Our target is a nucleotidyltransferase domain-containing protein from Thermosulfurimonas: MVAPREIQNVEDLREFLRRFVLGRRVRIYLFGSRARGDSTETSDVDLALEGPPEEVRRLLVELSEICEESCLPQKVDLVDLNLVEESFRQRVRKEGILWAP

Our starting binder is a nanobody: QVQLVESGGGLVQAGGSLRLSCAASESLSSLLQIGWFRQAPGPEREFVATIVLSDGSTYYRNSVKGRFTISRDNAKNTVYLQMNNMKPEDTAVYYCAALRLSKERPGYVRRYWGQGTQVTVSS

This is the structural model for those sequences.
Amino acid sequence: MVAPREIQNVEDLREFLRRFVLGRRVRIYLFGSRARGDSTETSDVDLALEGPPEEVRRLLVELSEICEESCLPQKVDLVDLNLVEESFRQRVRKEGILWAP
Amino acid sequence: QVQLVESGGGLVQAGGSLRLSCAASESLSSLLQIGWFRQAPGPEREFVATIVLSDGSTYYRNSVKGRFTISRDNAKNTVYLQMNNMKPEDTAVYYCAALRLSKERPGYVRRYWGQGTQVTVSS
């Protein structure tokens, strides 16, 4: 697995996430301003995870630690899609960008 | 809002021991995980140790394995970091950090930080 310090920008994070979910039944969507195209360089990175509830929960904890130790200047917000309202989930699927797998 | 209060920092000689405490303002069972980061002079906090509260699993930065132990006391809503065989490179401000599901924004995960406690290891 890539060392967290090697994650220095948003593109590094995307490449890490593709490898991070290999062999797991989890999808990760980018959503929010960066997915809509109205973000700035400093905007948060909003990520939503969908998949089996226990697997998503484990990955949320792991990702939170990885992102915190990374060299990313941006804040990463993590969301469990199992726990949101259906309208939110549909908006993520409609407006979001699948980042992983 | 989770409040985290660290205590137990101070000055210790190389090879010595120190125990940090982190008291949480709510039950540990309501958190996803709680643990410790540290920041030496420099811009980045680094992970030290964490405990996953659902199953008690513990995780450590490689450089502290065998020297540091994280533990909890659920009755006191407190997590401890026992630091043995301390080295000058352990000098840092140590921060307690907890993860919890947000009650205000369903599905979101939030991290909360304490104010930090200074640990200094002299040679």

The site has two parts. A helical stretch of the target presents Leu60, Val61 and Ser64, then the acidic Glu65, Glu68 and Glu69. Beside it runs a strand, Asp77 to Asp80, with Leu83 and Phe88 nearby. The nanobody meets the helix with CDR1, CDR3 and framework residues, and lays part of CDR3 along the strand.

Every structure here is a model, and every binding outcome is a prediction drawn from it, not a measurement. Numbering runs sequentially along each chain, with no antibody scheme. Substitutions are always in the binder, and each mutant is built on and compared with the best so far, our working design.

## Mutant 1

We begin in CDR3 with Pro106Tyr and Tyr108Asp, whose predicted effect on binding is strongly unfavorable. Pro106 only grazes the target's Leu83 and Val84, while Tyr108 rests against its Asp77, Val79 and Phe88. The mutant has no reliable pose. Trading a ring for a negative charge near Asp77 is a plausible cause, though the proline changes too.

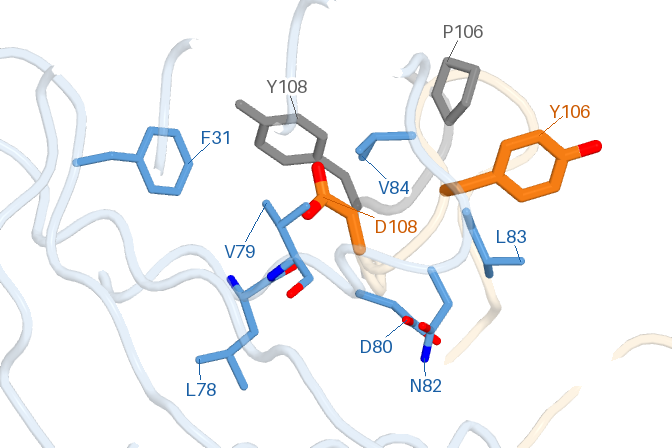
Tyr108Asp and Pro106Tyr laid onto the earlier pose, with old side chains gray, new ones orange, and target residues, including Val79, Leu83 and Val84, blue. Here and below, any dashes link polar atoms that lie close in one sampled model; the text goes by what most predictions agree on, which may be fewer bonds.

## Mutant 2

The way I read the prediction, Leu99Trp in CDR3 is a large loss for binding. Leucine sits against the target's Ser64, and with tryptophan the model cannot place the binder convincingly. I infer that there is little room for a bulky ring against the helix.

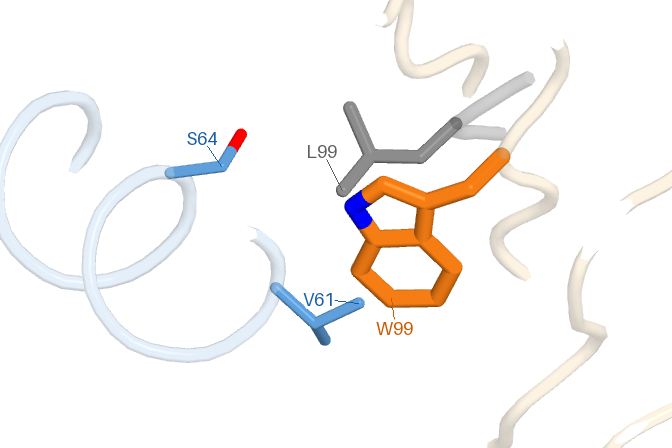
Leu99Trp with the target's Val61 and Ser64.

## Mutant 3

Gly107Lys with Val109Phe leaves the predicted hold on the target much looser. The original CDR3 residues make backbone-to-backbone hydrogen bonds with the target's strand, Gly107 to Asp80 and Val109 to Leu78, and the valine also touches Leu60. No dependable pose remains. Larger side chains may crowd this close pairing, but we cannot apportion the blame.

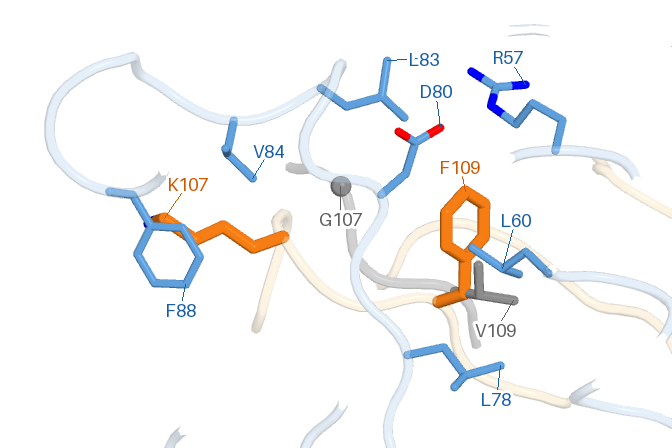
Gly107Lys and Val109Phe with target residues including Leu60, Leu78 and Asp80.

## Mutant 4

The variant with Val109Pro and Arg111Lys probably binds far worse, by prediction. Again the pose is uncertain. Proline lacks a backbone NH, which could spoil the pairing with the target's Leu78. Lysine keeps the charge, but may not reproduce Arg111's hydrogen bond to the target's Ser64 and salt bridges with Glu65 and Glu68.

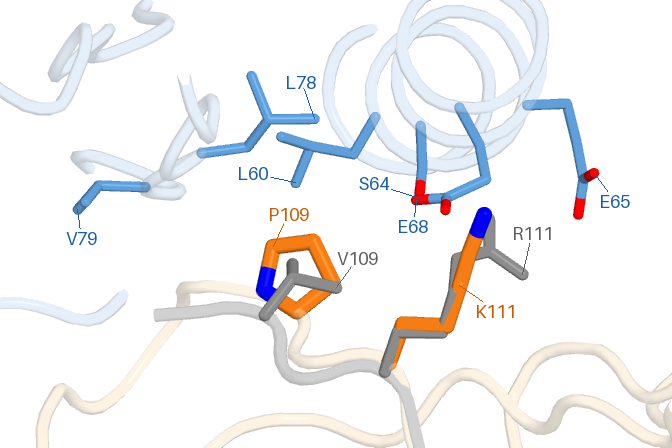
Arg111Lys and Val109Pro laid onto the earlier pose, with target residues including Ser64, Glu65, Glu68 and Leu78.

## Mutant 5

For Leu53Tyr in CDR2, the computed result is a gain in binding over the working design. Neither leucine nor tyrosine keeps steady contact with the target, so the contacts do not explain it. We carry Tyr53 forward.

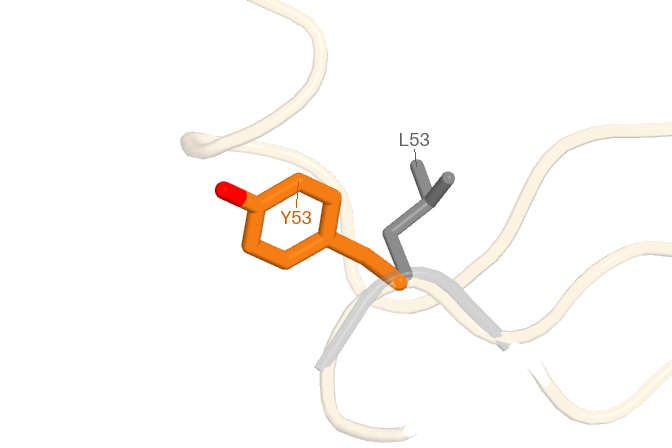
Leu53Tyr, with no target residue close enough to draw.

## Mutant 6

The predicted effect of Leu101Tyr with Gly107His, both in CDR3, is heavily unfavorable. Leu101 touches only the target's Leu83; tyrosine adds Leu60 and Asp80, hydrogen bonding to the latter. His107 keeps the backbone bond to Asp80 and leans on Val79, Leu83 and Val84.

Elsewhere, though, the binder's Tyr108 leaves Phe88, and its Arg111 loses the salt bridge with Glu68. New local contacts may come at the expense of the loop's overall fit.

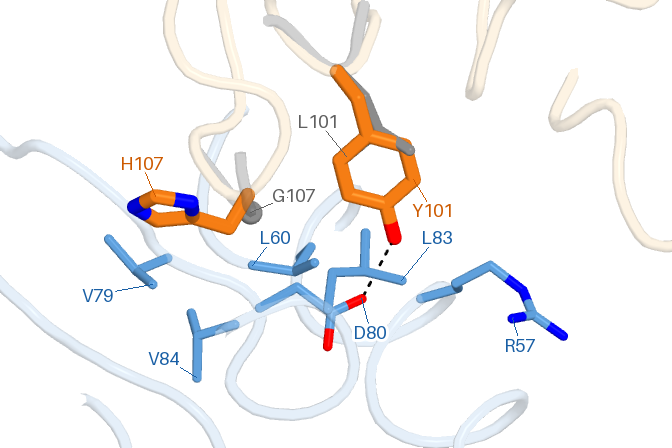
Gly107His and Leu101Tyr with target residues including Leu60, Asp80, Leu83 and Val84.

## Mutant 7

As I see it, Gly107Asn is a major predicted loss for binding. Glycine's backbone bonds to the target's Asp80, and asparagine alone is enough to leave the pose unresolved. Perhaps the loop needs glycine's small size or conformational freedom, which would also fit the lysine and histidine mutants.

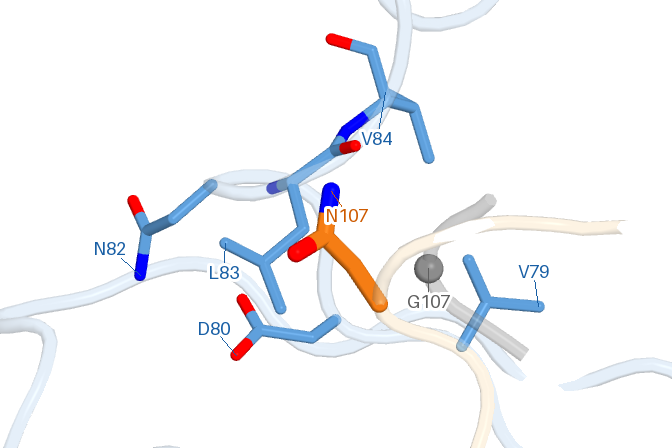
Gly107Asn laid onto the earlier pose, with target residues including Val79, Asp80 and Leu83.

## Mutant 8

Val52Tyr in CDR2, together with Leu101Tyr, makes the modelled hold much tighter. Val52 has no steady contact, whereas tyrosine lies against the target's Arg57, Arg58 and Val61, and hydrogen bonds to Glu54 and the backbone of Arg58. Tyr101 extends from Leu83 to Arg57, Leu60 and Asp80, again hydrogen bonding to Asp80. Tyrosine suits such mixed surfaces, with a ring for the nonpolar parts and a hydroxyl for polar partners.

The binder's Asp55 also gains a salt bridge with Arg58, while its Arg111 gives up those with Glu65 and Glu68. Neither tyrosine is tested alone, so they share the credit, and both enter the working design.

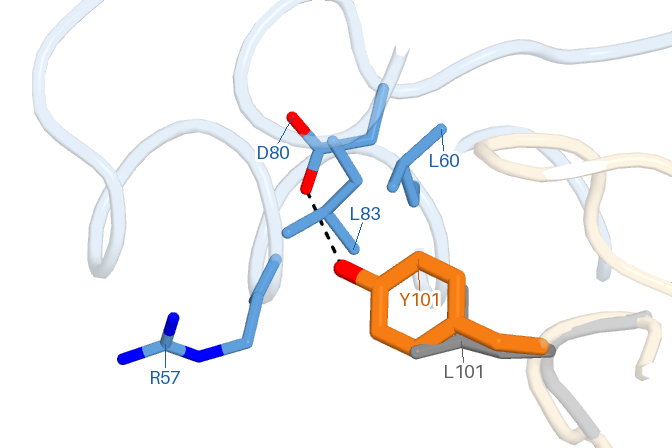
Leu101Tyr with the target's Arg57, Leu60, Asp80 and Leu83.

## Mutant 9

The variant with Pro106Arg and Tyr108Trp is expected to bind about equally well. Where proline skims the target's Leu83 and Val84, arginine hydrogen bonds to their backbone and touches Glu85. Trp108 keeps tyrosine's contacts with Asp77 and Val79 and adds the target's Phe31 and Phe88. Another aromatic seems tolerated, but the extra contacts bring no net advantage, and we keep the working design.

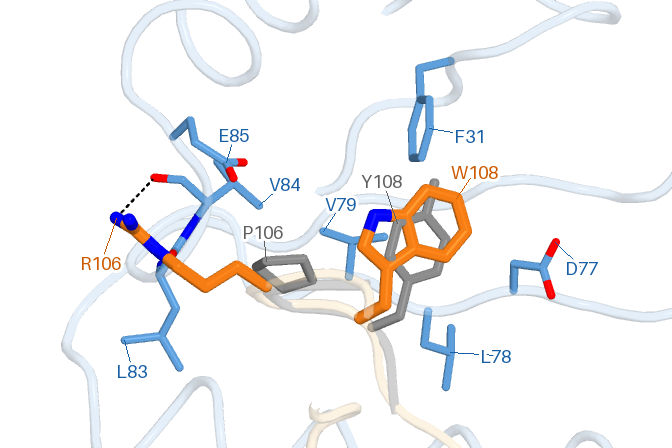
Tyr108Trp and Pro106Arg with target residues including Phe31, Val79, Leu83 and Glu85.

## Mutant 10

With Gln33Lys in CDR1 and Tyr52Gln, computed binding falls far below the working design. Lys33 stays on the target's Val61 and turns a hydrogen bond with Glu65 into a salt bridge. But Gln52 retains only Val61, and the framework's Phe37 and Phe47 lose contacts with the target's glutamates. The new charge pair apparently cannot cover these losses.

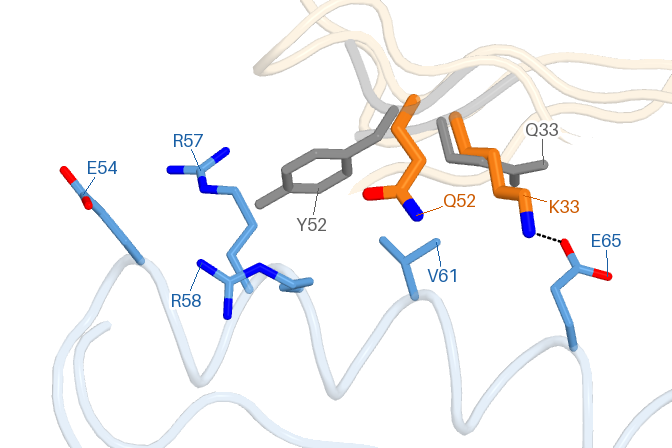
Tyr52Gln and Gln33Lys with the target's Glu54, Arg57, Arg58, Val61 and Glu65.

## Mutant 11

Asp55Asn in CDR2 with Val109Arg has a sharply unfavorable predicted effect. Neutral Asn55 loses the salt bridge with the target's Arg58. Arg109 reaches Leu60, Ser64 and the backbone of Val76, but no longer makes valine's backbone bond to Leu78. The binder's Arg111 also lets go of Ser64. Either substitution could be costly, since each removes a specific pairing.

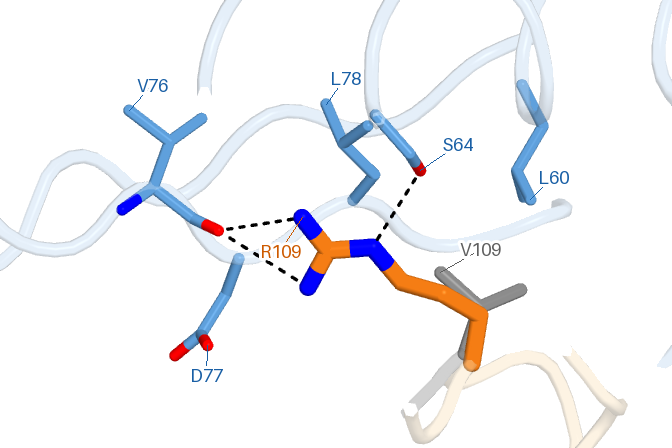
Val109Arg with target residues including Leu60, Ser64, Val76 and Leu78.

## Mutant 12

To my eye, Tyr52Arg with Leu99His is a large loss in modelled binding. Arg52 keeps the target's Val61 and forms a salt bridge with Glu65, abandoning tyrosine's contacts with Glu54, Arg57 and Arg58. His99 keeps Ser64 but loses leucine's contact with Val61. As with glutamine, I suspect a flexible polar chain at 52 is a poor substitute for the ring.

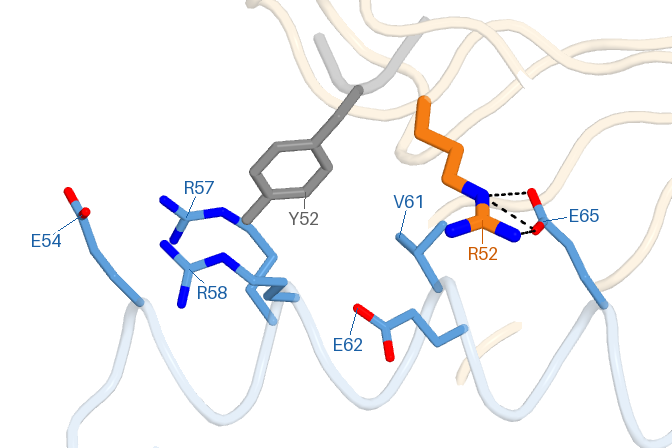
Tyr52Arg with target residues including Glu54, Arg58, Val61 and Glu65.

## Mutant 13

Leu32Ile in CDR1 leaves the predicted hold about as it was. Both isomers touch the target's Arg57. Isoleucine adds Val61, while the binder's Gln33 loses its hydrogen bond to Glu65. These changes may offset each other, and Leu32 stays.

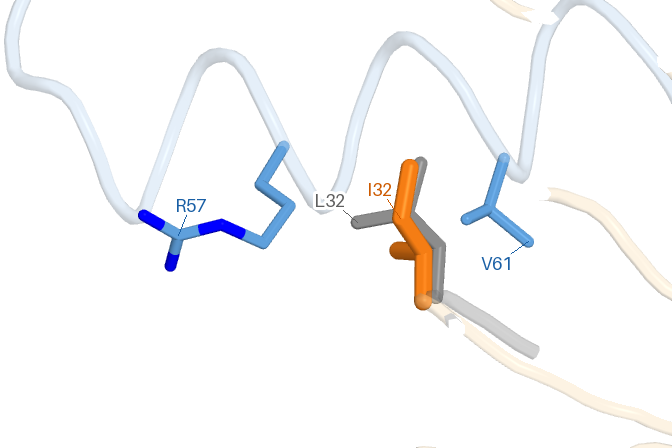
Leu32Ile with the target's Arg57 and Val61.

## Mutant 14

The variant with Pro106Trp and Tyr108Val probably binds worse, the model says. Tryptophan, like proline, hardly meets the target's Leu83 and Val84. Val108 only brushes Leu78 and Val79, where tyrosine lies firmly on Asp77 and Val79. Beside the aspartate and tryptophan results at 108, this suggests the position prefers a large ring, although 106 changes each time.

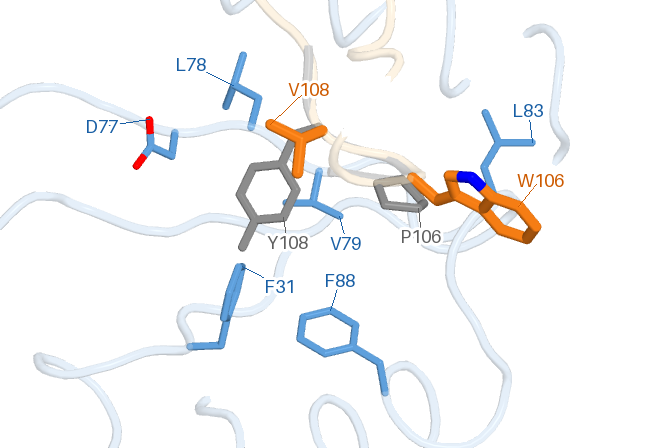
Tyr108Val and Pro106Trp with target residues including Asp77, Leu78, Val79 and Leu83.

## Mutant 15

For Tyr101Trp with Val109Phe, the result is a steep drop in predicted binding. Trp101 retains only the target's Leu83, giving up Arg57, Leu60 and the hydrogen bond to Asp80. Phe109 now touches Leu60, Asp80 and Leu83, and loses the backbone bond to Leu78. It looks as though the phenylalanine takes over the space tyrosine used, at the cost of the strand pairing.

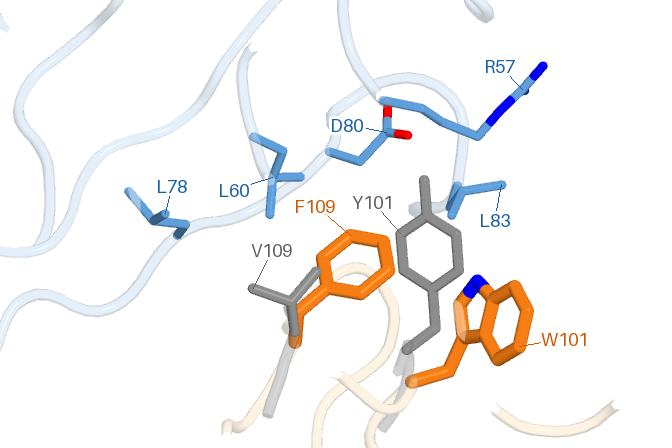
Tyr101Trp and Val109Phe with the target's Arg57, Leu60, Leu78, Asp80 and Leu83.

## Mutant 16

The computed effect of Ser57Trp in CDR2 with Gly107Arg is strongly unfavorable. Serine only just reaches the target's Arg58; tryptophan contacts Glu54, Arg57 and Arg58. Arg107 touches Val84 and Phe88 and forms a salt bridge with Glu85, but the backbone bond to Asp80 is gone. The whole pose shifts, and the binder's Gln33 leaves Val61 and Glu65. This fits a need for glycine at 107, and leaves the tryptophan's own effect unknown.

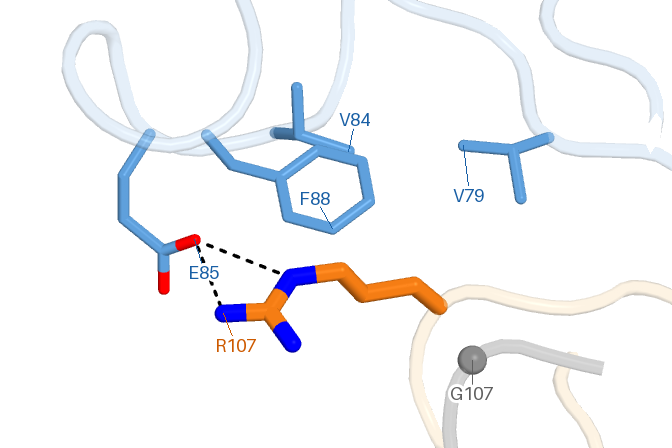
Gly107Arg, with the old binder laid onto the new pose, beside the target's Val79, Val84, Glu85 and Phe88.

## Mutant 17

I read Leu99His with Pro106Gln as a predicted loss for binding. His99 keeps leucine's contacts with the target's Val61 and Ser64, adding Glu65 and a hydrogen bond to Ser64. Gln106 engages Leu83 and Val84 more fully than proline. Yet the binder's Phe37 leaves Glu68, and its Phe47 loses Glu65 and the backbone bond to Glu69. Those framework contacts may be worth more than the additions.

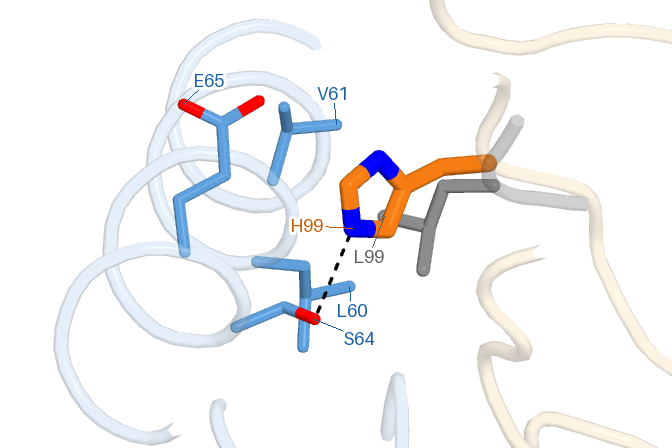
Leu99His with the target's Leu60, Val61, Ser64 and Glu65.

## Mutant 18

Leu31Phe with Gln33Ser, both in CDR1, tightens the predicted hold. Binder position 31 has no steady target contact before or after. Ser33 stays on the target's Val61 but drops glutamine's hydrogen bond to Glu65, which now bonds to the binder's Thr50. The binder's Val109 also regains Leu60. A smaller residue at 33 may let the surfaces settle together, though an indirect effect of the phenylalanine is possible. We keep both.

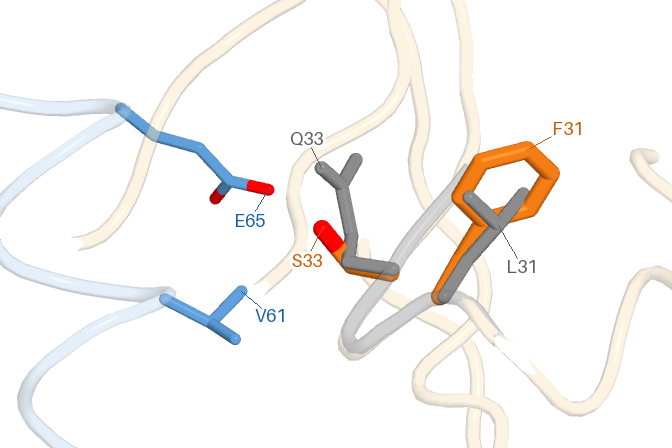
Gln33Ser and Leu31Phe with the target's Val61 and Glu65.

## What the target wants

The best design overall carries Leu31Phe, Gln33Ser, Val52Tyr, Leu53Tyr and Leu101Tyr. It has a confidently modelled interface and is predicted to bind far better than the start.

Its sequence is: QVQLVESGGGLVQAGGSLRLSCAASESLSSFLSIGWFRQAPGPEREFVATIYYSDGSTYYRNSVKGRFTISRDNAKNTVYLQMNNMKPEDTAVYYCAALRYSKERPGYVRRYWGQGTQVTVSS

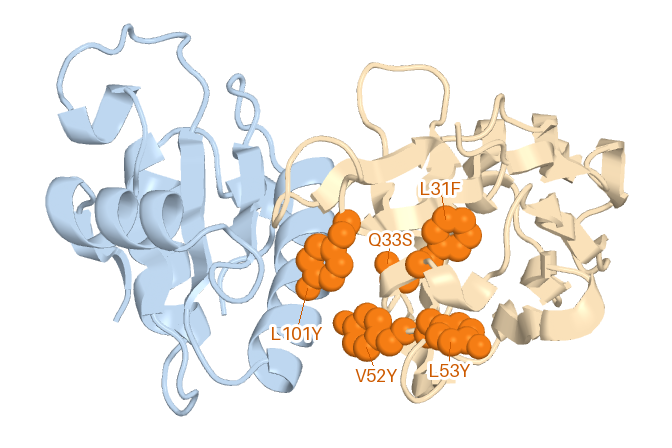
The final complex, with the target pale blue, the binder pale orange, and side chains that differ from the start as orange spheres.

Along the target's strand, the predictions favor backbone pairing, with the binder's Gly107 opposite Asp80 and its compact Val109 opposite Leu78. Between them, a large aromatic at 108 covers Asp77, Val79 and Phe88. Tyr101 links strand and helix, touching Leu60 and hydrogen bonding to Asp80.

On the target's helix, they favor the binder's Tyr52 against Arg58 and Val61, an acid at 55 for Arg58, and leucine at 99 against Val61 and Ser64. The binder's Ser33 touches Val61, and its Arg111 bonds to Ser64. Its Phe37, Phe47, Thr50 and Trp113 cover the glutamates, with its Arg61 pairing with Glu69. The roles of the binder's Phe31 and Tyr53 remain unexplained by contacts.

The predictions argue against replacing Gly107 and against tryptophan at 99. On the evidence of paired substitutions, they also discourage bulk or proline at 109 and removing the rings at 52 and 108. Above all, they disfavor adding contacts at the expense of the strand pairing or the framework's seat on the helix.